# A minibinder against a Marinimicrobium MmcQ/YjbR protein

The starting design is a 63-residue minibinder that sets two helices and their connecting loop against its target, a putative DNA-binding protein of the MmcQ/YjbR family from Marinimicrobium. Every structure here is modeled, and every binding outcome is a prediction drawn from those models, not a measurement.

Target sequence: MDYESAKASILAKPEAVELQPAGPGVASFKVCHKLFATLAEGEDGVPYINLKCEPNRAQELRDTYPAIQPGHRMNKVHWNSVILDGSVPEDLILELIDHSYERVVENLPPADQQRLLGR

Starting design: PTLTPADMERMAARVVELAAEDKADMPEATPEELMGHVPHIIRTARREILEAKEAARRRRRRQ

Modelled complex:
């Protein structure tokens, strides 16, 4: 999965918005004012995604995949970095985007949850 | 729509709260990274204030 495909997948989530950057750095994505993803390029030009994750699952993923690490420059209890080097299956990356979105939305008022998750 | 001085104070307080939420997610974020969030934070706070004013107007109309 490349940078543009990752961005497209993030923006496909209902009411997802990309924040307008004030300068160079990390692209940020929110739903209802809550951050659920960031997308950046590493020092070697390899992109990475920061995603929210349930803390126990986040640790299990880090233990399984070298390319999944504690959220770079993020709260490390709730955020992982997923390096897009080809070693993490694309289907898993898509699922983790969904998971991050759901984690954020589940803390919104019930009406917003119903609208955004189809419940 | 014109915000009163009281509305501006409420908006400013809400901006601080929203910025603190972003800082909690990104405790190591640089000032430049956080500044990229500011336009969105301001729009959010303004929208919330205008929605609260509309809700209050609806309450007065029903009384």

On the binder's first helix, L18 rests against target H33, while E21, D22 and D25 pair with target K34, K30 and K52, respectively. The binder's loop meets target L35 and the stretch from R73 to K76. Its second helix reaches target R73, L19, S28, K30 and H33. Each mutation is made in the best binder so far, called the current lead.

## The helix flanks and the connecting loop

Binder R14, in the first helix, only grazes target H33. Where does the R14->P mutant land relative to the current lead? It is predicted to land far below. Proline makes no lasting target contact, and binder H37 stops resting against target S28. Proline lacks a backbone NH, so it probably disturbs the helix.

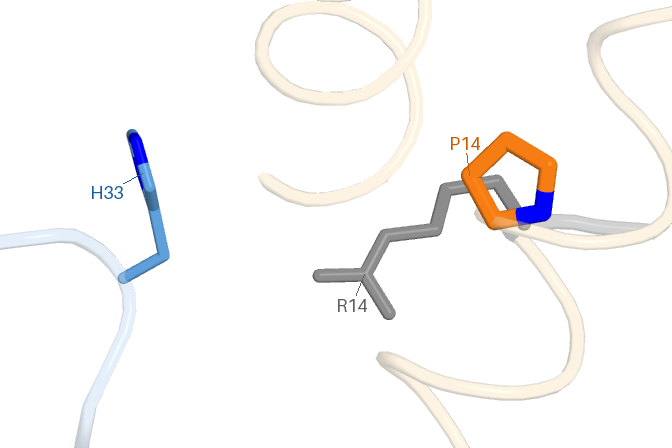
R14->P beside target H33, with the old side chain in gray, the new one in orange and the target's residues in blue. Each close-up shows one of several predicted models, with close polar atoms joined by dashes; some don't hold up in repeat predictions, and the text doesn't count them.

Binder E28, in the loop, lies against target R73 and forms a salt bridge with target K76. How does E28->I compare with the current lead in predicted affinity? It falls short. Isoleucine stays against R73 and adds a backbone hydrogen bond to it, which apparently cannot make up for the lost charge pair.

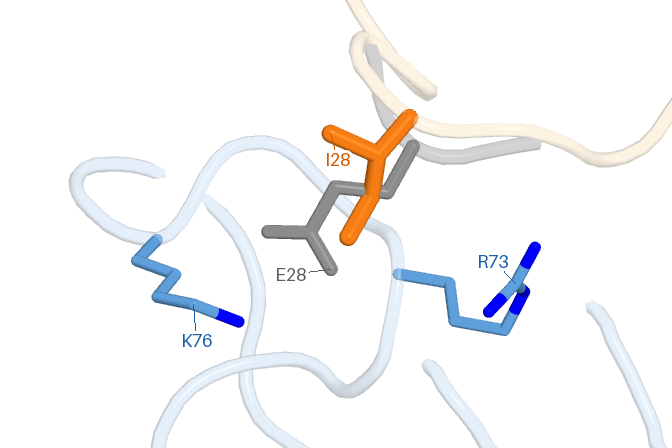
E28->I with target R73 and K76.

Binder E48, in the second helix, brushes target H33. True or false: E48->Y would favor binding? False; it is expected to disfavor it. Tyrosine finds no steady partner, and binder H37 loses its packing against target S28. The bulky ring may shift how the helix sits.

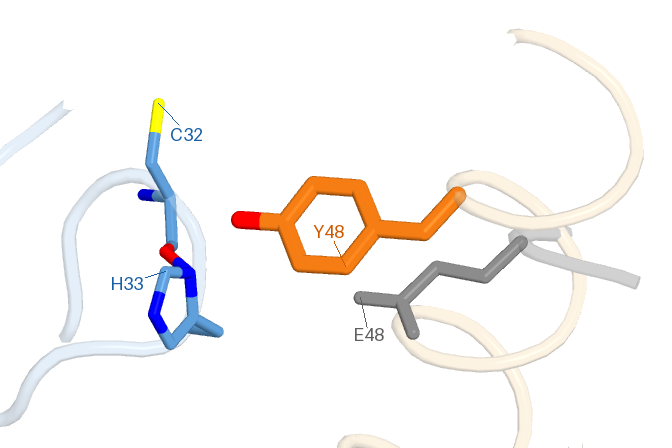
E48->Y with target C32 and H33.

Is E48->A, which trims that same lightly touching glutamate, a tighter or a looser binder? Neither; its predicted affinity is about that of the current lead, which stays. Alanine has no steady target contact either, suggesting that the glutamate is dispensable and that tyrosine's cost comes from its bulk.

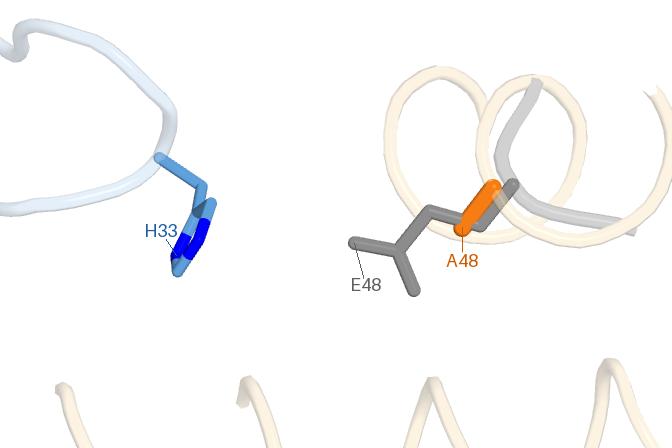
E48->A with target H33.

Binder A29, in the loop, just reaches target R73. Where does A29->E land against the current lead? Below it, by prediction. Despite its opposite charge, glutamate still only skims R73, and binder H37 no longer nestles against target S28. The loop may not accommodate a longer side chain here.

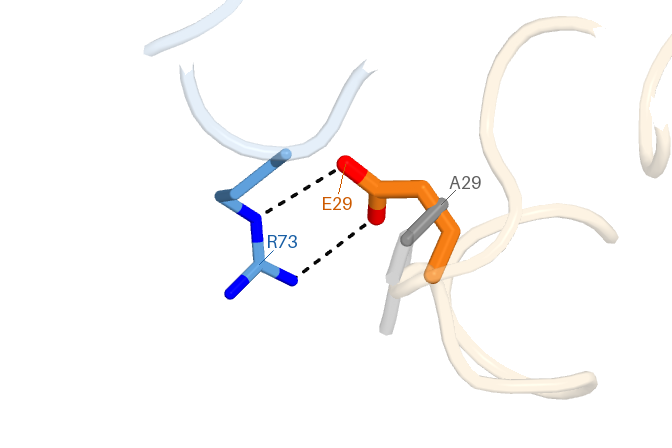
A29->E with target R73.

Binder D25 forms a salt bridge with target K52, hydrogen-bonds to and leans on target W79, and shares a backbone hydrogen bond with target N75. How does D25->V compare in modeled affinity? It falls short of the current lead. Valine keeps the backbone bond and the packing but loses both polar side-chain links, and the bridge from binder E28 to target K76 also goes. This site seems to need the carboxylate's chemistry.

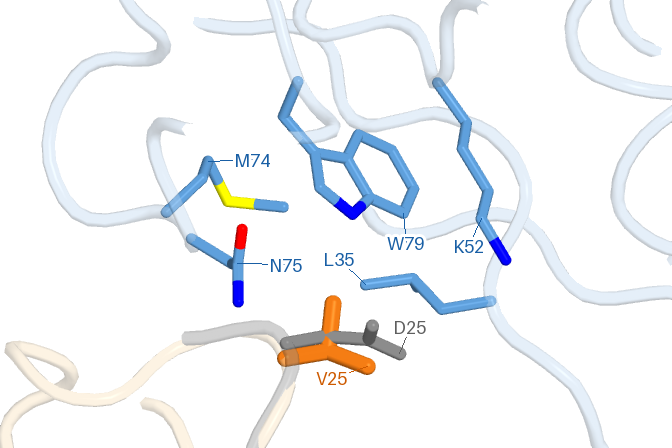
D25->V among target L35, K52, M74, N75 and W79.

True or false: R14->E, reversing the binder's charge where it grazes target H33, would favor binding? False; the prediction is weaker binding. Glutamate holds no steady target contact, although binder E48 gains a hydrogen bond to H33. Since both replacements lose ground, arginine may help through its charge or by supporting the helix.

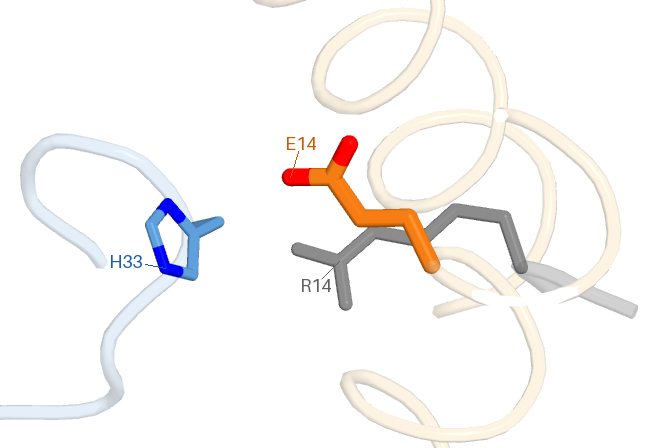
R14->E with target H33.

Is E28->F, replacing the binder glutamate that meets target R73 and K76, tighter or looser than the current lead? Looser, as modeled. The ring lies along R73 but cannot pair with K76. As with isoleucine, hydrophobic contact appears a poor substitute for an acid beside these basic residues.

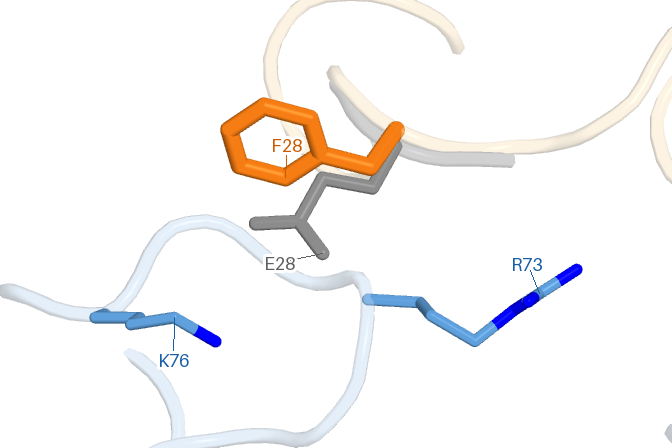
E28->F with target R73 and K76.

## The second helix and the turn leading into it

Binder T44 sits against target H33. Where does T44->S land relative to the current lead? It is predicted to land above, and the mutant becomes the current lead. Serine touches target C32 and H33 only lightly, while binder H40 gains contact with target V17. Removing the methyl group may let the helix settle more comfortably.

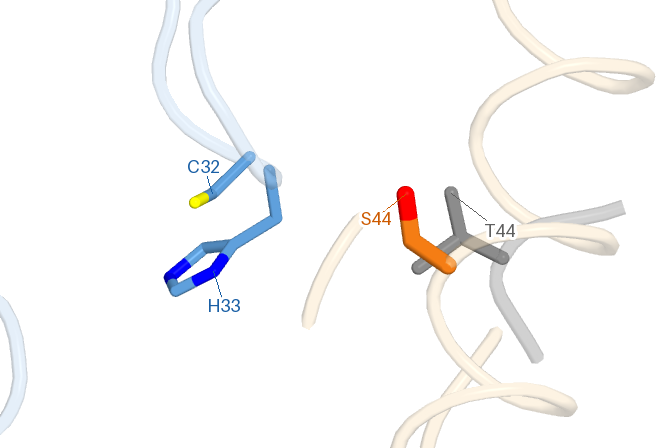
T44->S with target C32 and H33.

Binder E32 has no lasting contact with the target. How does E32->A compare with the current lead, now carrying S44? Its computed affinity falls short. Alanine makes no steady contact either. Binder H37 switches its hydrogen bond from target S28 to K30, binder S44 settles against target H33, and binder H40 leaves target V17. These indirect shifts do not clearly explain the loss.

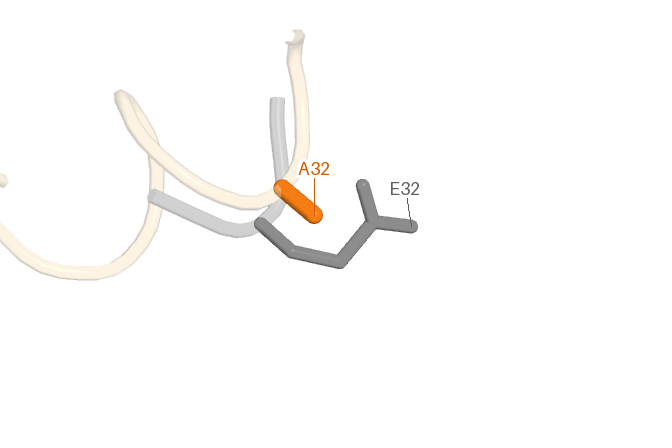
E32->A, with no target residue near enough to draw.

Binder E33 forms a salt bridge with target R73. True or false: E33->L would favor binding? False; it is predicted to disfavor it. Leucine meets target V26 instead. Binder S44 gains packing and a hydrogen bond with target H33, but binder L18 and H40 lose their packing with target H33 and V17, respectively. The bridge probably helps position the binder.

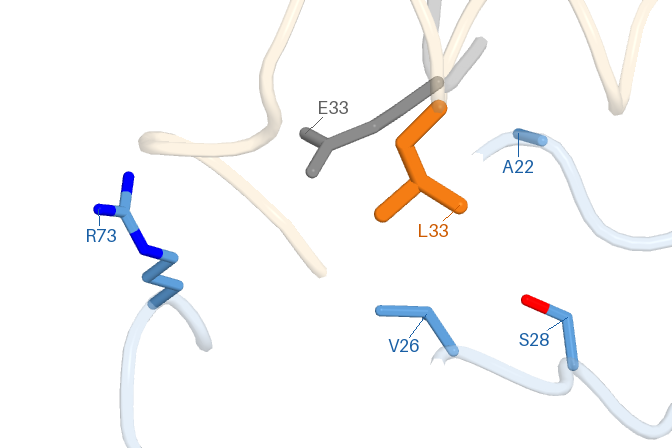
E33->L among target A22, V26, S28 and R73.

Is A29->L, at the binder alanine that skims target R73, tighter or looser? It is expected to be looser. Leucine gets no firmer hold on R73, and elsewhere binder D25 loses its bridge to target K52, binder P27 its packing with target N75, and binder H37 its hydrogen bond to target S28. With both a charged and a hydrophobic replacement disfavored, small size seems to matter.

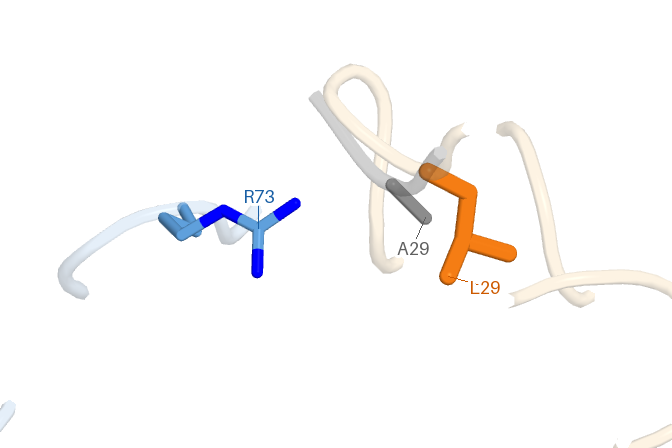
A29->L with target R73.

## The target's strands and neighboring loops

Binder H37 lies against target L19 and S28 and hydrogen-bonds to the serine. Where does H37->E land? Far below the current lead, by prediction. The mutant cannot be placed reliably on the target, so its contacts are unknown. A flexible acid plausibly cannot reproduce the ring's fit.

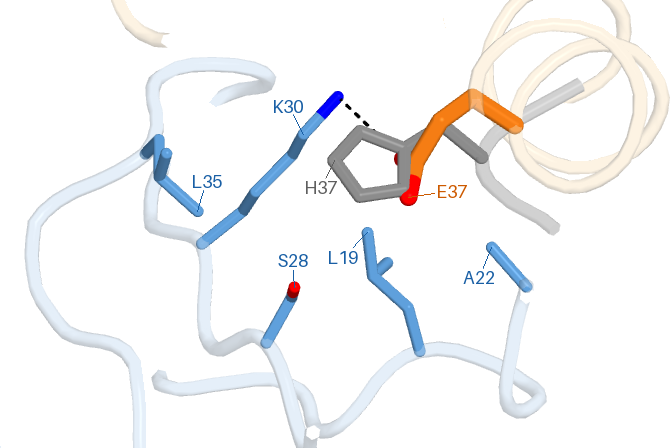
H37->E among target L19, A22, S28, K30 and L35.

Binder A24, late in the first helix, makes only glancing contact with target N75. How does A24->S compare in predicted affinity? It falls far short of the current lead. Serine touches N75 just as lightly, and binder H40 loses target V17. The contacts do not explain so large a drop, though serine's weaker preference for helices might contribute.

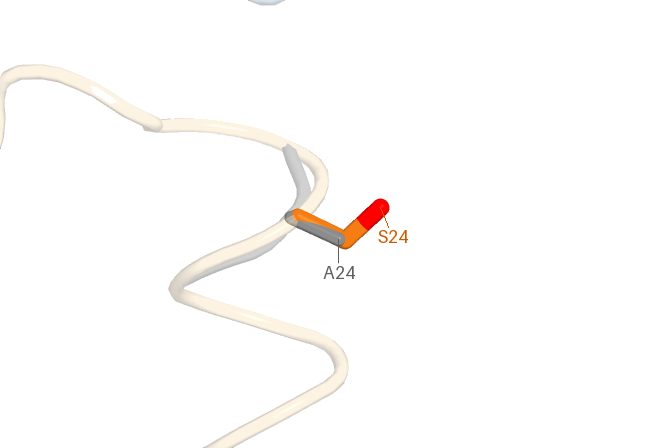
A24->S, with no target residue close enough to show.

Binder M26, in the loop, nestles against target L35 and M74. True or false: M26->D would favor binding? False; it is predicted to disfavor it strongly. No dependable bound arrangement emerges. Pressing a short, charged side chain against a hydrophobic patch probably both removes an anchor and strips water from the charge.

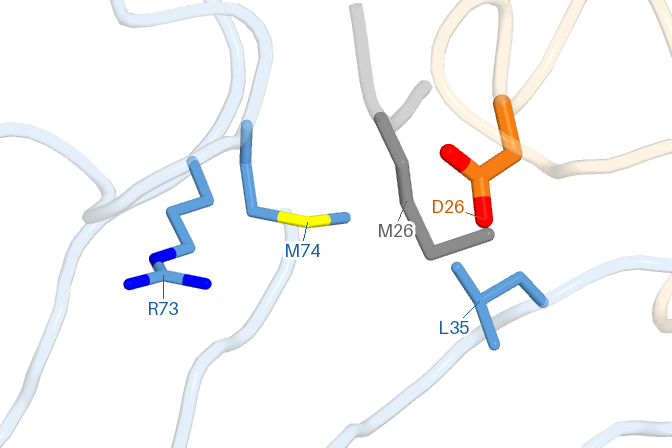
M26->D with target L35, R73 and M74.

Binder H40 lies across target V17, L19 and K30. Is H40->Q tighter or looser than the current lead? Much looser, as modeled. Glutamine keeps L19 and hydrogen-bonds to K30, but gives up the other packing. Binder E21 gains packing with target K34, while binder H37 loses its bond to target S28. The ring's broad face likely matters more than the new hydrogen bond.

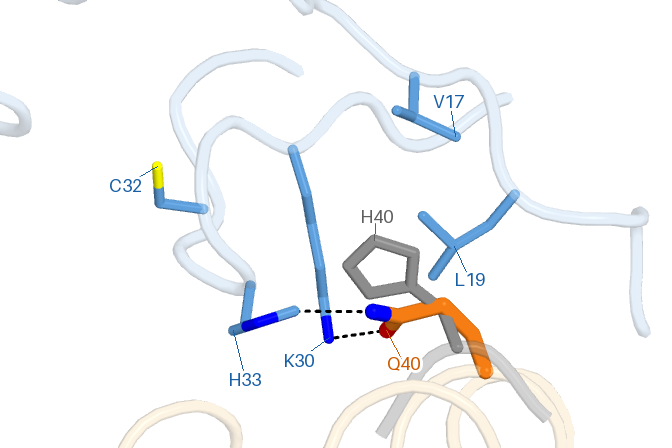
H40->Q among target V17, L19, K30, C32 and H33.

Where does H37->S land, with a serine replacing the binder ring that meets target L19 and S28? Its predicted binding is far below the current lead's. Its placement is too uncertain to read contacts from. Since a neutral side chain fails as the acid does, the missing ring is the likelier common cause.

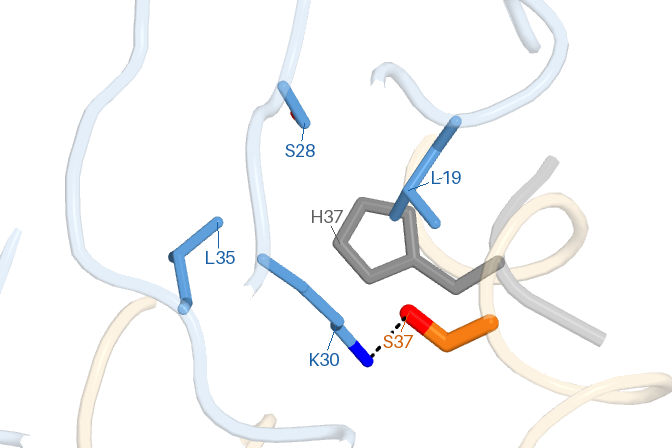
H37->S among target L19, S28, K30 and L35.

## Around target H33

Binder L18 rests against target H33. How does L18->M compare in computed affinity? It outperforms the current lead and is carried forward alongside S44. Methionine keeps the H33 contact, binder E21 adds a hydrogen bond to that histidine, and binder S44 closes against it. Binder H37 also gains packing with target K30. The flexible, unbranched side chain may let its neighbors fit more closely.

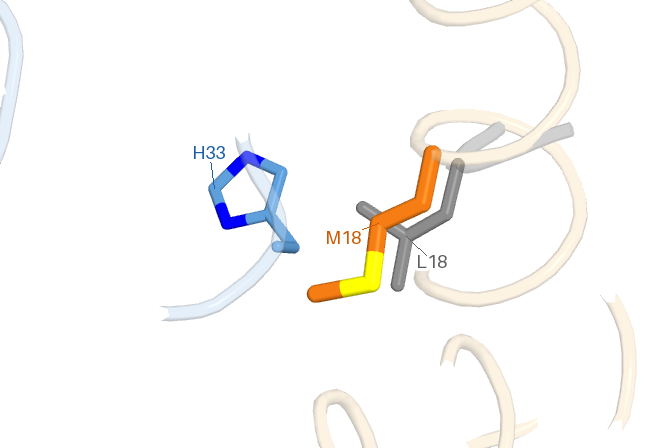
L18->M with target H33.

Binder I41, in the second helix, brushes target K30. True or false: I41->L would favor binding? True, by prediction, and this mutant becomes the current lead. Leucine reaches target H33, while binder H37 moves its hydrogen bond from target S28 to K30. Branching farther from the backbone probably puts the same hydrophobic bulk where it can meet H33.

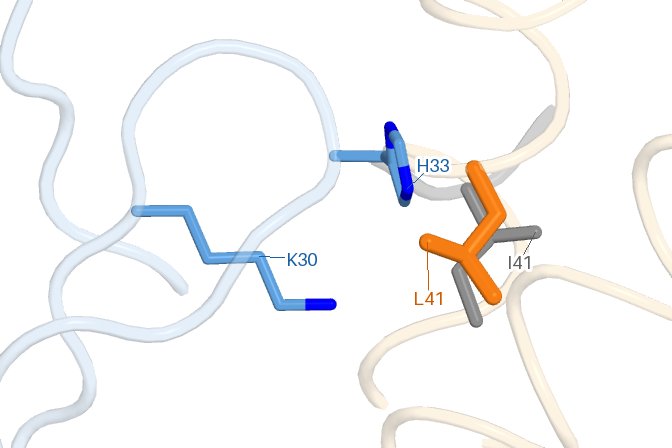
I41->L with target K30 and H33.

## The interface as a whole

The best design overall is T44->S/L18->M/I41->L. It is predicted to bind far better than the start, and its interface is modeled with confidence.

Final design: PTLTPADMERMAARVVEMAAEDKADMPEATPEELMGHVPHLIRSARREILEAKEAARRRRRRQ

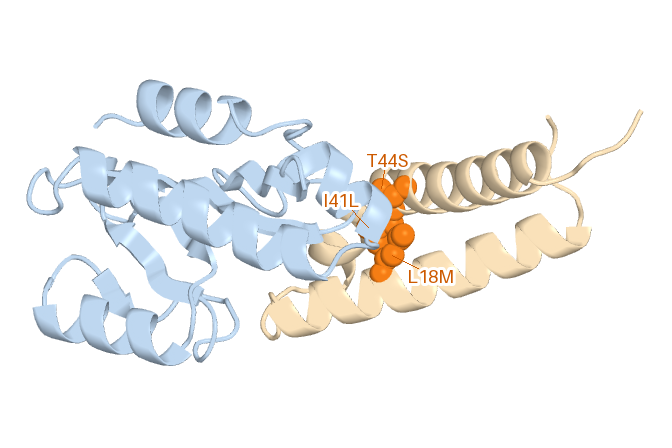
The final complex, with the target in pale blue, the binder in pale orange and the side chains that differ from the start as orange spheres.

What does this target want from a binder? The predictions favor a hydrophobic M26 against target L35 and M74, and histidines at binder positions 37 and 40 over target L19 and K30. They also favor acids facing the target's basic residues: binder D25 at target K52, binder E33 at target R73, and binder E28 nearby, although its bridge to target K76 is absent from the final model. Binder E21 and D22 keep their bridges to target K34 and K30 but remain untested.

Around target H33, the predictions favor modest changes of shape: methionine at binder position 18, leucine at 41 and a small serine at 44. Binder position 48 accepts alanine but not tyrosine. Sparse contact does not make a position free, since binder R14, A24, A29 and E32 all fare better unchanged. The predictions argue against proline in the first helix, larger side chains at those two alanines, hydrophobic replacements for the bridging acids and, especially, an acid at binder position 26 or the loss of either histidine ring.